# Nanobody substitutions against a virulence factor domain-containing protein

The target is a virulence factor domain-containing protein from an Actinomycetes bacterium, or possibly one domain of it.

Target sequence: MIRWRDIPAQVIARRGRDTARRLMPESFQEAIDAAAMVAGLTGSDEYAASFRTERRPCGEDLEAEAEAAYQRLLAEWTPEVLRAAVRSGGLREGGAG

Starting nanobody, numbered sequentially along the chain: QVQLVETGGGLVQAGGSLRLSCATSGFTVSKNVAGWYRQAPGKERELVASIFSLGSTNYADSVKGRFTISRDNAKNTISLEMNSLKPDDTAVYYCNIVDRFTGEKLNWGQGTQVTVSS

Predicted structure:
């Protein structure tokens, strides 16, 4: 998974040269933009440095794995959770504490 | 292979206007995060303006109301319209672009010189 701070941006399932990916909905990108402004991370160096890659093992069906992870993130990142993360500058609940 | 080319600089009298352009090949400007920066002699490079994935903009306080950043997806360019120029705006101006999904940032280009005479 690739995220900006804690906000998910995309899911990639990869095996060798084969990949499957899901881009999070535009509402997530809207949240990332707003969070960057809240956090004052508006320069390209600061914005780029806040991207994070989280890796974990996945099964053989890359399309199914990417879709499952995408749906799990959608369920986890409700509009309310996204709005809270925007207010915290891209940190999910508890990141401020 | 992916390169940034800044153009549109020059010498202008205070109160004048310039329009800078940033072109790139192999890296789309559409929906990516872009910014204009400047570096005056003996100073660090500073952010002037940013345009985010969905078009929200941010400006340094020193240029608010005078400068406008914009994106032209058809020409694959980022522009900076500079009005009411002041001698303090004298600098080399650079653009940069960040991939909104990966965080990949392009190397800095050569920049374009803006000189504002009093």
């Amino acid at each position: 998974m690739i995220r900006w701070r804690d906000i998910p941006a995309q899911v990639i399932a990869r095996r060798g040269r084969d990949t499957a990916r899901r881009l999070m909905p535009e509402s997530f990108q809207e949240a990332i933009d707003a969070a960057a402004m809240v956090a004052g991370l508006t320069g390209s160096d600061e914005y780029a440095a806040s991207f994070r890659t989280e890796r974990r093992p996945c099964g053989e069906d890359l399309e199914a794995e990417a879709e499952a992870a995408y749906q799990r993130l959608l369920a986890e990142w409700t509009p309310e959770v996204l709005r809270a993360a925007v207010r915290s500058g891209g940190l999910r609940e508890g990141g401020a504490g | 292979q992916v390169q940034l080319v800044e153009t549109g600089g020059g010498l202008v009298q205070a109160g004048g206007s310039l329009r800078l352009s940033c072109a790139t090949s192999g890296f789309t400007v559409s929906k990516n995060v872009a910014g204009w920066y400047r570096q005056a002699p003996g100073k660090e490079r500073e952010l002037v303006a940013s345009i985010f994935s969905l078009g929200s903009t941010n400006y340094a306080d020193s240029v608010k109301g005078r400068f406008t950043i914009s994106r032209d997806n058809a020409k694959n360019t980022i522009s900076l319209e500079m009005n009411s120029l002041k001698p303090d705006d004298t600098a080399v101006y650079y653009c940069n672009i960040v991939d909104r999904f990966t965080g990949e940032k392009l190397n800095w280009g050569q920049g374009t010189q803006v000189t504002v005479s009093s």

All structures and binding effects here are computed, not measured.

## 1. Phe101Tyr and Thr102Ser

In the binder's CDR3, Phe101 rests on target Leu23 and hydrogen-bonds through its backbone to Gln10, while Thr102 grazes target Ile2, Gln10 and Phe51. Do Phe101Tyr and Thr102Ser improve complementarity?

Yes, predicted binding improves, and this mutant becomes the current lead. Both positions keep their contacts, and Tyr101 also reaches target Gln29, which gains a hydrogen bond from the binder's Arg100 backbone but loses touch with its Ser53. Closer CDR3 packing may explain the gain, though the substitutions are not separated here.

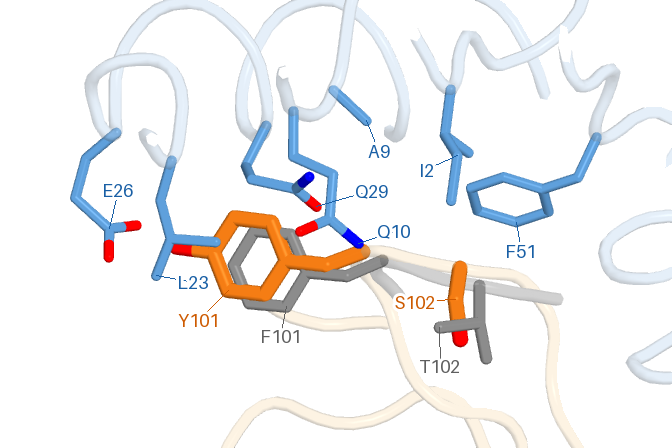
Phe101Tyr and Thr102Ser near target Gln10, Leu23, Gln29 and Phe51, with old side chains gray, new ones orange and target residues blue. Only one of the repeated predictions is pictured each time, with dashes for its possible hydrogen bonds; the text goes by what most predictions agree on, which may be fewer bonds.

## 2. Tyr101Ser and Lys105Arg

Binder Tyr101 lies against target Leu23 and Gln29. Further along CDR3, Lys105 forms a salt bridge with target Asp45 and touches Ala48. Can Tyr101Ser with Lys105Arg be regarded as beneficial?

No, the pair is predicted to be detrimental. Ser101 retains only the backbone bond to target Gln10, and Arg105 keeps the salt bridge but leaves Ala48. Both give up packing, so either could be responsible.

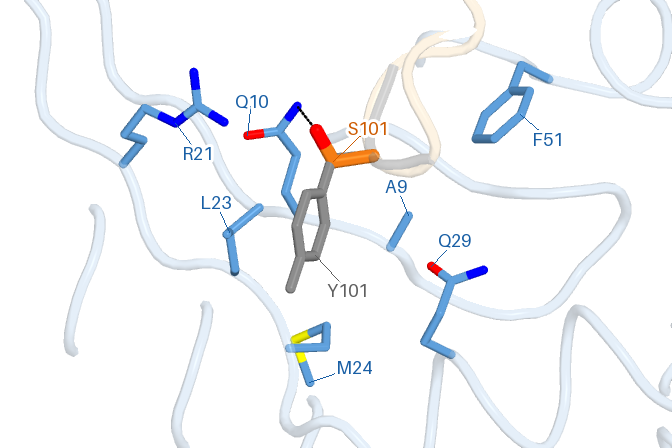
Tyr101Ser beside target Gln10, Leu23 and Gln29.

## 3. Ser102Met

Binder Ser102 only brushes target Ile2, Gln10 and Phe51. Should Ser102Met be avoided?

Yes, predicted binding drops. Methionine packs against target Ile2, but Gln29 loses its contact with binder Tyr101 and its bond to the Arg100 backbone. The longer side chain probably nudges the loop out of position.

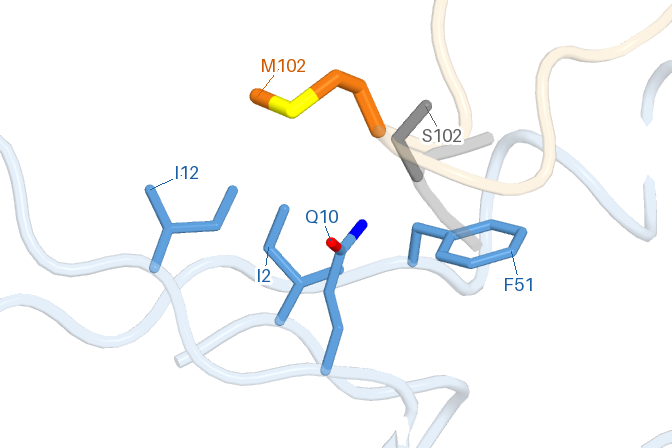
Ser102Met near target Ile2, Gln10 and Phe51.

## 4. Arg100Tyr

Arg100, in the binder's CDR3, forms a salt bridge with target Glu26, leans on Gln29 and makes backbone hydrogen bonds to Gln29 and Tyr47. Is Arg100Tyr affinity-enhancing, affinity-reducing or neutral?

It is predicted to reduce affinity. Tyrosine packs on target Gln29 and Ile32 and bonds to the Gln29 backbone, yet this apparently cannot make up for the lost charge pairing.

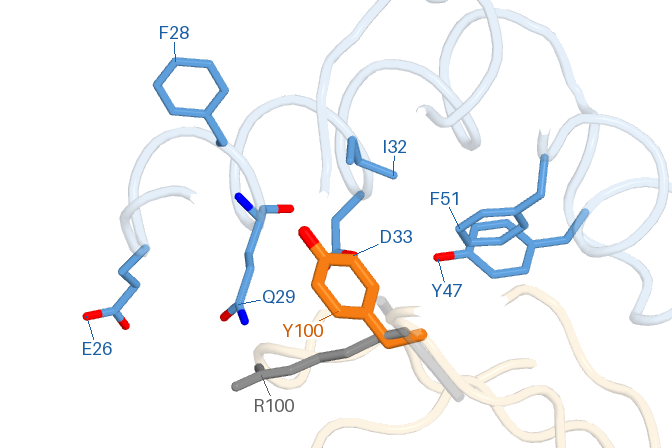
Arg100Tyr among target Glu26, Gln29, Ile32 and Tyr47.

## 5. Lys105Phe

Binder Lys105 pairs with target Asp45 and touches Ala48, both in a helix. Does Lys105Phe improve the fit?

Yes, modelled binding improves, and the current lead now carries Phe105. The ring packs on target Ala48. Although the salt bridge is gone, target Asp45 gains a hydrogen bond from binder Tyr37; elsewhere, binder Asn58 loses its bond to target Thr42. An exposed salt bridge competes with water, so covering the alanine with a nonpolar ring may be worth more.

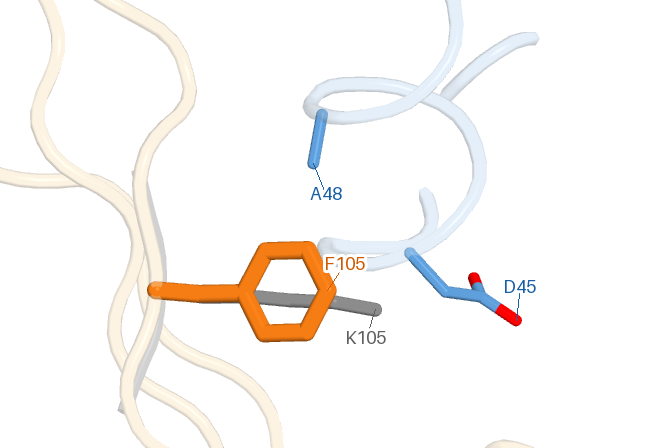
Lys105Phe beside target Asp45 and Ala48.

## 6. Gly35Ser

Gly35, in the binder's CDR1, makes only faint contact with target Ser44. Can Gly35Ser be considered helpful for engaging the target?

No, it is predicted to be detrimental. Ser35 packs on target Ser44 and hydrogen-bonds to its side chain and backbone, and binder Asn58 and Asn96 also gain contacts. However, binder Tyr37 loses its bond to the Ser44 side chain. The contacts alone do not explain the decline; crowding is one possibility.

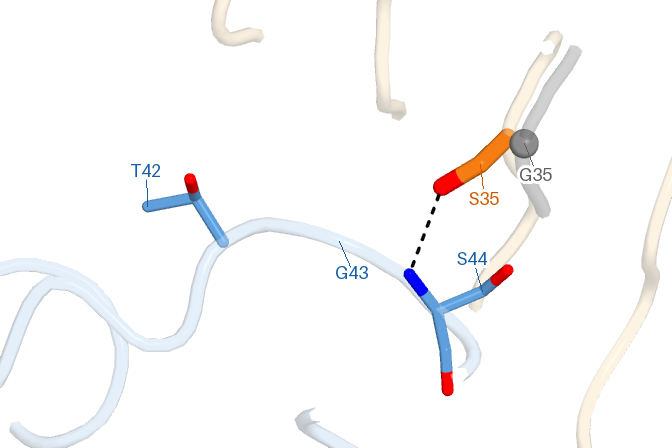
Gly35Ser facing target Thr42, Gly43 and Ser44.

## 7. Gly35Gln

The current lead still has Gly35, just within reach of target Ser44. Is Gly35Gln a substitution to avoid?

Yes, predicted binding drops sharply, and the mutant cannot be placed reliably on the target. Together with the serine result, this suggests that the target sits too close to leave room for a side chain.

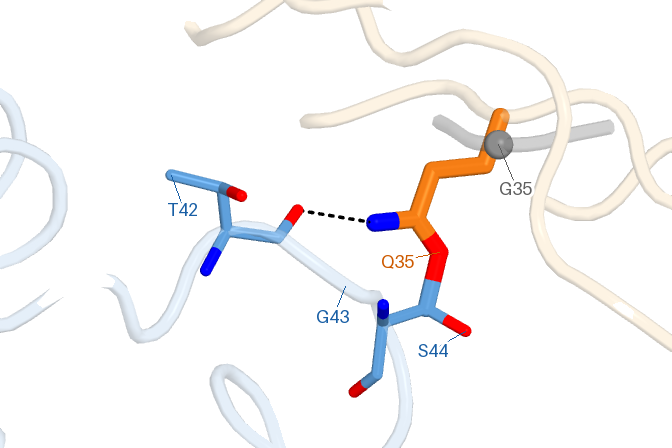
Gly35Gln near target Thr42, Gly43 and Ser44.

## 8. Tyr101Phe

Binder Tyr101 covers target Leu23 and Gln29, with its backbone bonded to Gln10. How should Tyr101Phe, which removes only the hydroxyl, be categorised?

It is affinity-reducing in the prediction. Phenylalanine keeps the same contacts, so they offer no explanation. The comparison does favor the hydroxyl, and suggests that tyrosine contributed to the first mutant's gain.

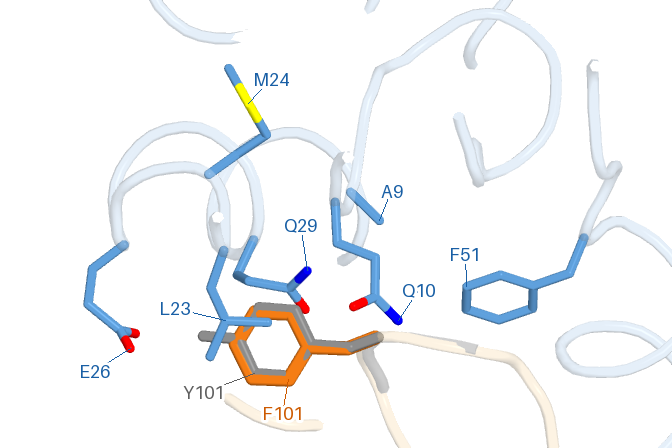
Tyr101Phe against target Gln10, Leu23 and Gln29.

## 9. Lys31His and Gly35Arg

In the current lead's CDR1, Lys31 lightly touches target Glu26, and Gly35 lightly touches Ser44. Do Lys31His and Gly35Arg make the surfaces more complementary?

No, predicted binding is far worse, with no dependable binding arrangement. Arginine probably overfills a position where smaller side chains already fare poorly. The effect of His31 cannot be told apart.

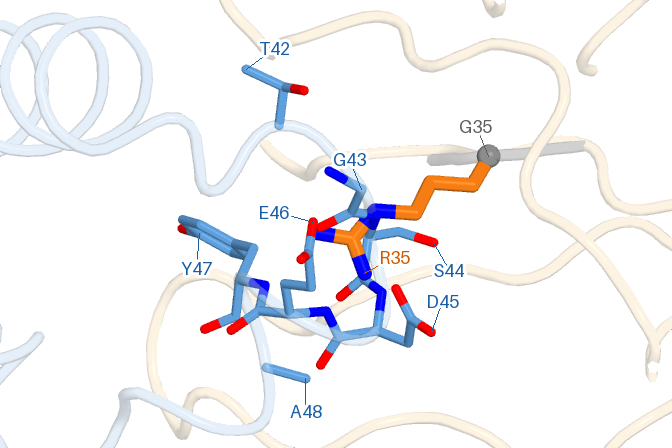
Gly35Arg, laid onto the earlier design's pose, near target Gly43, Ser44, Asp45 and Tyr47.

## 10. Arg100Glu

Binder Arg100 pairs with target Glu26 and holds Gln29 through packing and a backbone bond. Can Arg100Glu be regarded as beneficial?

No, it is predicted to be highly detrimental. Glu100 keeps only the packing on target Gln29. Binder Ser53 also loses its backbone bond to target Asp33, although binder Asn58 regains its bond to Thr42. Repulsion from target Glu26 would explain why an acid costs more than neutral tyrosine did.

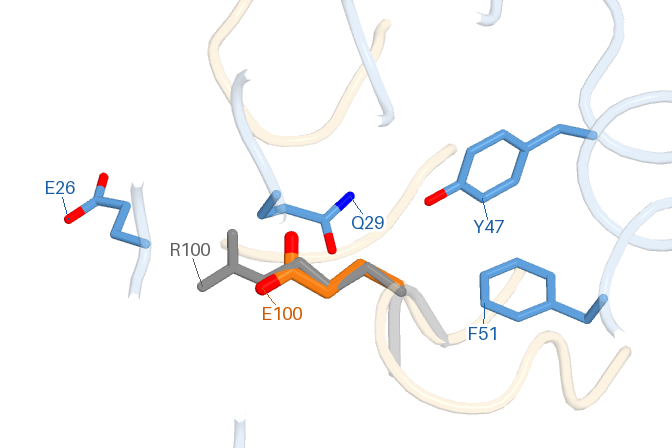
Arg100Glu near target Glu26, Gln29 and Tyr47.

## 11. Asn58Ser and Ser102Gly

Asn58, in the binder's CDR2, rests on target Thr42, while Ser102 skims target Ile2, Gln10 and Phe51. Should Asn58Ser with Ser102Gly be avoided?

Yes, computed binding falls steeply. Ser58 still touches target Thr42, and Gly102 loses only the faint contact with Gln10, too little to account for the result. Glycine may loosen CDR3, but neither substitution is tested alone.

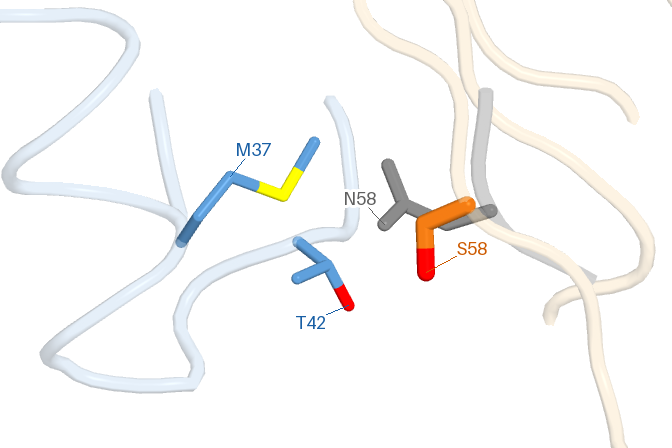
Asn58Ser beside target Met37 and Thr42.

## 12. Ser102Arg

Binder Ser102 remains in light contact with target Ile2, Gln10 and Phe51. Does Ser102Arg enhance affinity, reduce it or leave it alone?

It greatly reduces predicted affinity, and no trustworthy complex emerges. Like methionine, arginine is probably too long, and it also brings a charge to largely nonpolar neighbors.

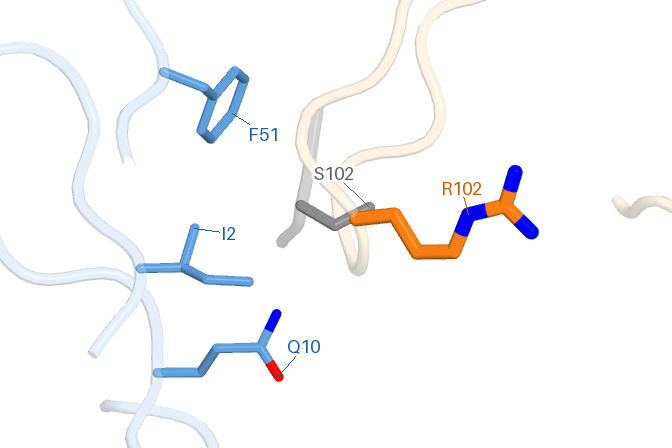
Ser102Arg near target Ile2, Gln10 and Phe51.

## 13. Phe52Glu and Gly103Met

Phe52, in the binder's CDR2, nestles among target Asp33, Ala36, Met37, Thr42 and Tyr47. In CDR3, Gly103 just reaches target Ala48 and Phe51. Do Phe52Glu and Gly103Met improve complementarity?

No, predicted binding worsens greatly, and the binder's placement becomes uncertain. Glutamate would trade a ring for a negative charge beside target Asp33, while methionine adds bulk to the loop. Either could be enough.

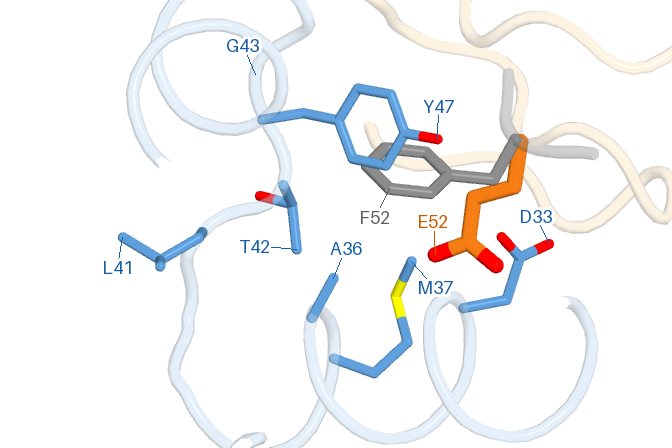
Phe52Glu, laid onto the earlier design's pose, among target Asp33, Ala36, Met37, Thr42 and Tyr47.

## 14. Val98Ile and Arg100Tyr

Val98, in the binder's CDR3, packs against target Ser44, Tyr47 and Ala48, and Arg100 engages target Glu26 and Gln29. Can Val98Ile with Arg100Tyr be counted as beneficial?

No, the pair is predicted to be very detrimental, yielding no reliable bound structure. Tyr100 alone was less damaging in an earlier lead, so isoleucine may add crowding against the target helix, though it is never tested by itself.

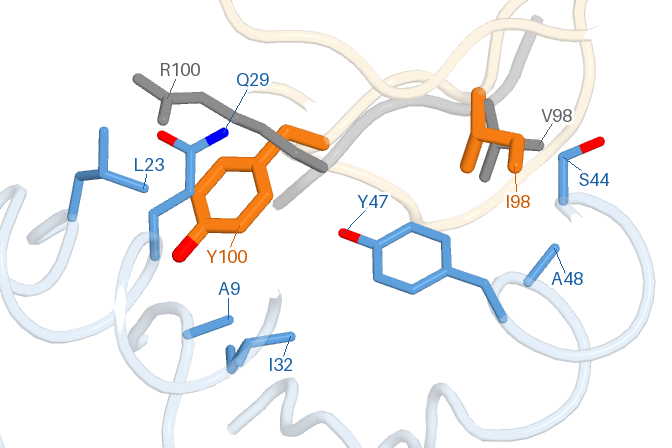
Val98Ile and Arg100Tyr near target Gln29, Ile32, Ser44, Tyr47 and Ala48.

## 15. Gly103Asn

Binder Gly103 has only glancing contact with target Ala48 and Phe51. Should Gly103Asn be avoided?

Yes, predicted binding drops heavily, and the model finds no convincing way to seat the binder. This substitution stands alone, so the glycine itself appears to matter, perhaps by letting CDR3 turn tightly against the target.

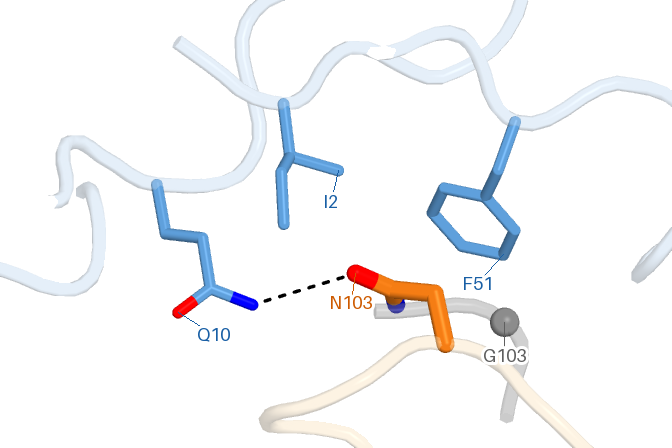
Gly103Asn near target Ile2, Gln10 and Phe51.

## 16. Phe52His and Leu54Ser

Binder Phe52 contacts target Asp33, Ala36, Met37, Thr42 and Tyr47. Nearby in CDR2, Leu54 rests on target Glu30 and bonds through its backbone to Asp33. Which category fits Phe52His with Leu54Ser: enhancing, reducing or neutral?

The pair is predicted to enhance affinity and joins the current lead. His52 keeps target Asp33, Met37 and Thr42, and Ser54 shifts to Met37. Binder Ser50 now packs on target Gly43 and Ser44, and binder Asn58 bonds to Thr42, while framework residues Tyr37 and Leu47 give up some contacts. Smaller, more polar side chains may suit this acidic helix and let CDR2 settle differently, but the credit cannot be divided.

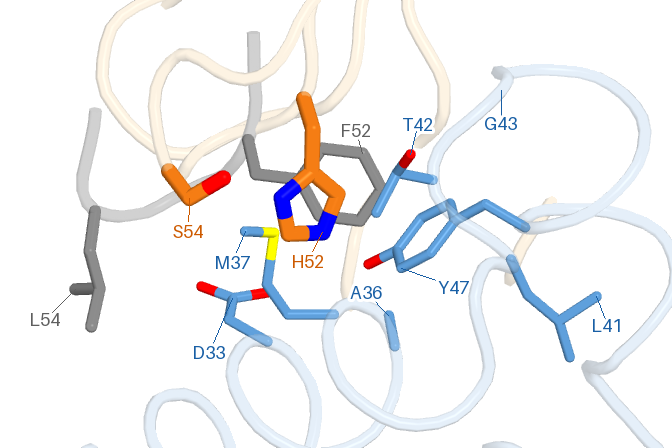
Phe52His and Leu54Ser near target Asp33, Met37, Thr42 and Tyr47.

## 17. Tyr101Arg

Binder Tyr101 still spans target Leu23 and Gln29 and bonds through its backbone to Gln10. Does Tyr101Arg give a better fit?

No, modelled binding is much worse. Arginine preserves the backbone bond and touches target Leu23 but loses Gln29. A flexible, charged chain is probably a poor replacement for tyrosine's flat ring and hydroxyl.

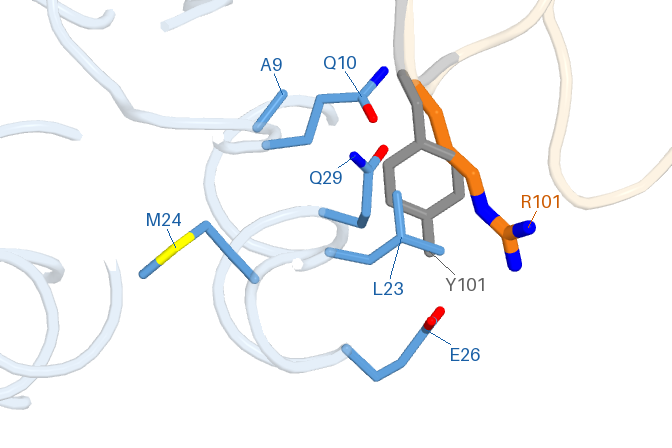
Tyr101Arg beside target Gln10, Leu23, Glu26 and Gln29.

## 18. Arg100Leu and Gly103Phe

Binder Arg100 engages target Glu26 and Gln29, and Gly103 lies at the edge of target Ala48 and Phe51. Can Arg100Leu with Gly103Phe be regarded as beneficial?

No, the pair is predicted to be strongly detrimental, and its position on the target is unresolved. Leucine cannot form the salt bridge, and phenylalanine puts a large ring where even asparagine fares badly. Both probably contribute.

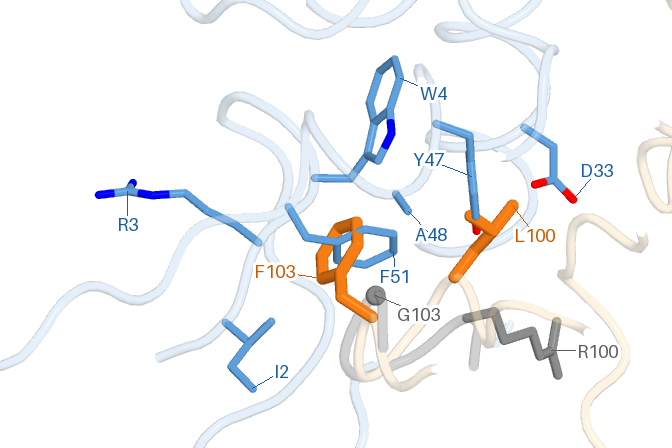
Arg100Leu and Gly103Phe, laid onto the earlier design's pose, near target Asp33, Tyr47, Ala48 and Phe51.

## The best design and what the target wants

The best design is mutant 16, which combines Phe52His, Leu54Ser, Phe101Tyr, Thr102Ser and Lys105Phe. Its predicted binding is far better than that of the starting nanobody, and its interface is modelled with confidence.

Final sequence: QVQLVETGGGLVQAGGSLRLSCATSGFTVSKNVAGWYRQAPGKERELVASIHSSGSTNYADSVKGRFTISRDNAKNTISLEMNSLKPDDTAVYYCNIVDRYSGEFLNWGQGTQVTVSS

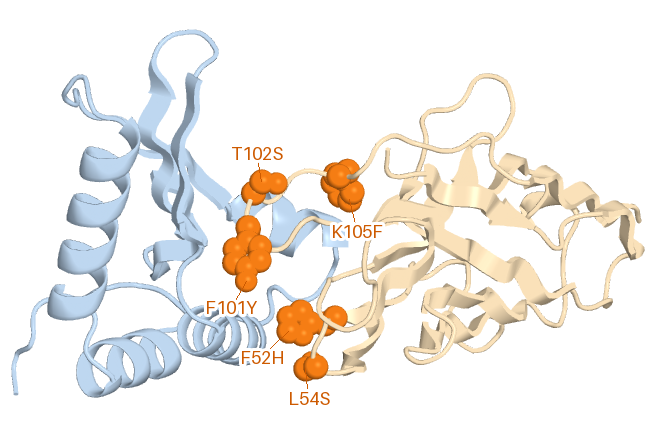
The whole final complex, with the target pale blue, the binder pale orange and side chains that differ from the start as orange spheres.

In the binder's CDR3, the predictions favor arginine at 100 to pair with target Glu26, and tyrosine at 101 to cover target Leu23 and Gln29 while its backbone bonds to Gln10. They favor a small serine at 102, glycine at 103, and phenylalanine at 105 against target Ala48, even at the cost of a salt bridge. Binder Val98, on target Tyr47 and Ala48, is best retained on the limited evidence.

In CDR2, they favor His52 and Ser54 as a pair beside target Met37, with binder Ser53 bonding to target Asp33 and binder Asn58 to Thr42. The target's stretch from Gly43 to Tyr47 is met by binder Val33, Tyr37 and Ser50, with glycine preferred at 35. Binder Lys31 also pairs with target Glu26 in the final model.

The predictions argue against adding side chains at binder positions 35 and 103, long residues at 102, replacing Tyr101, and removing or reversing the charge at 100. An acid at 52 is suspect, though tested only in a pair. Here a light contact seldom signals spare room, and extra contacts do not by themselves improve predicted binding.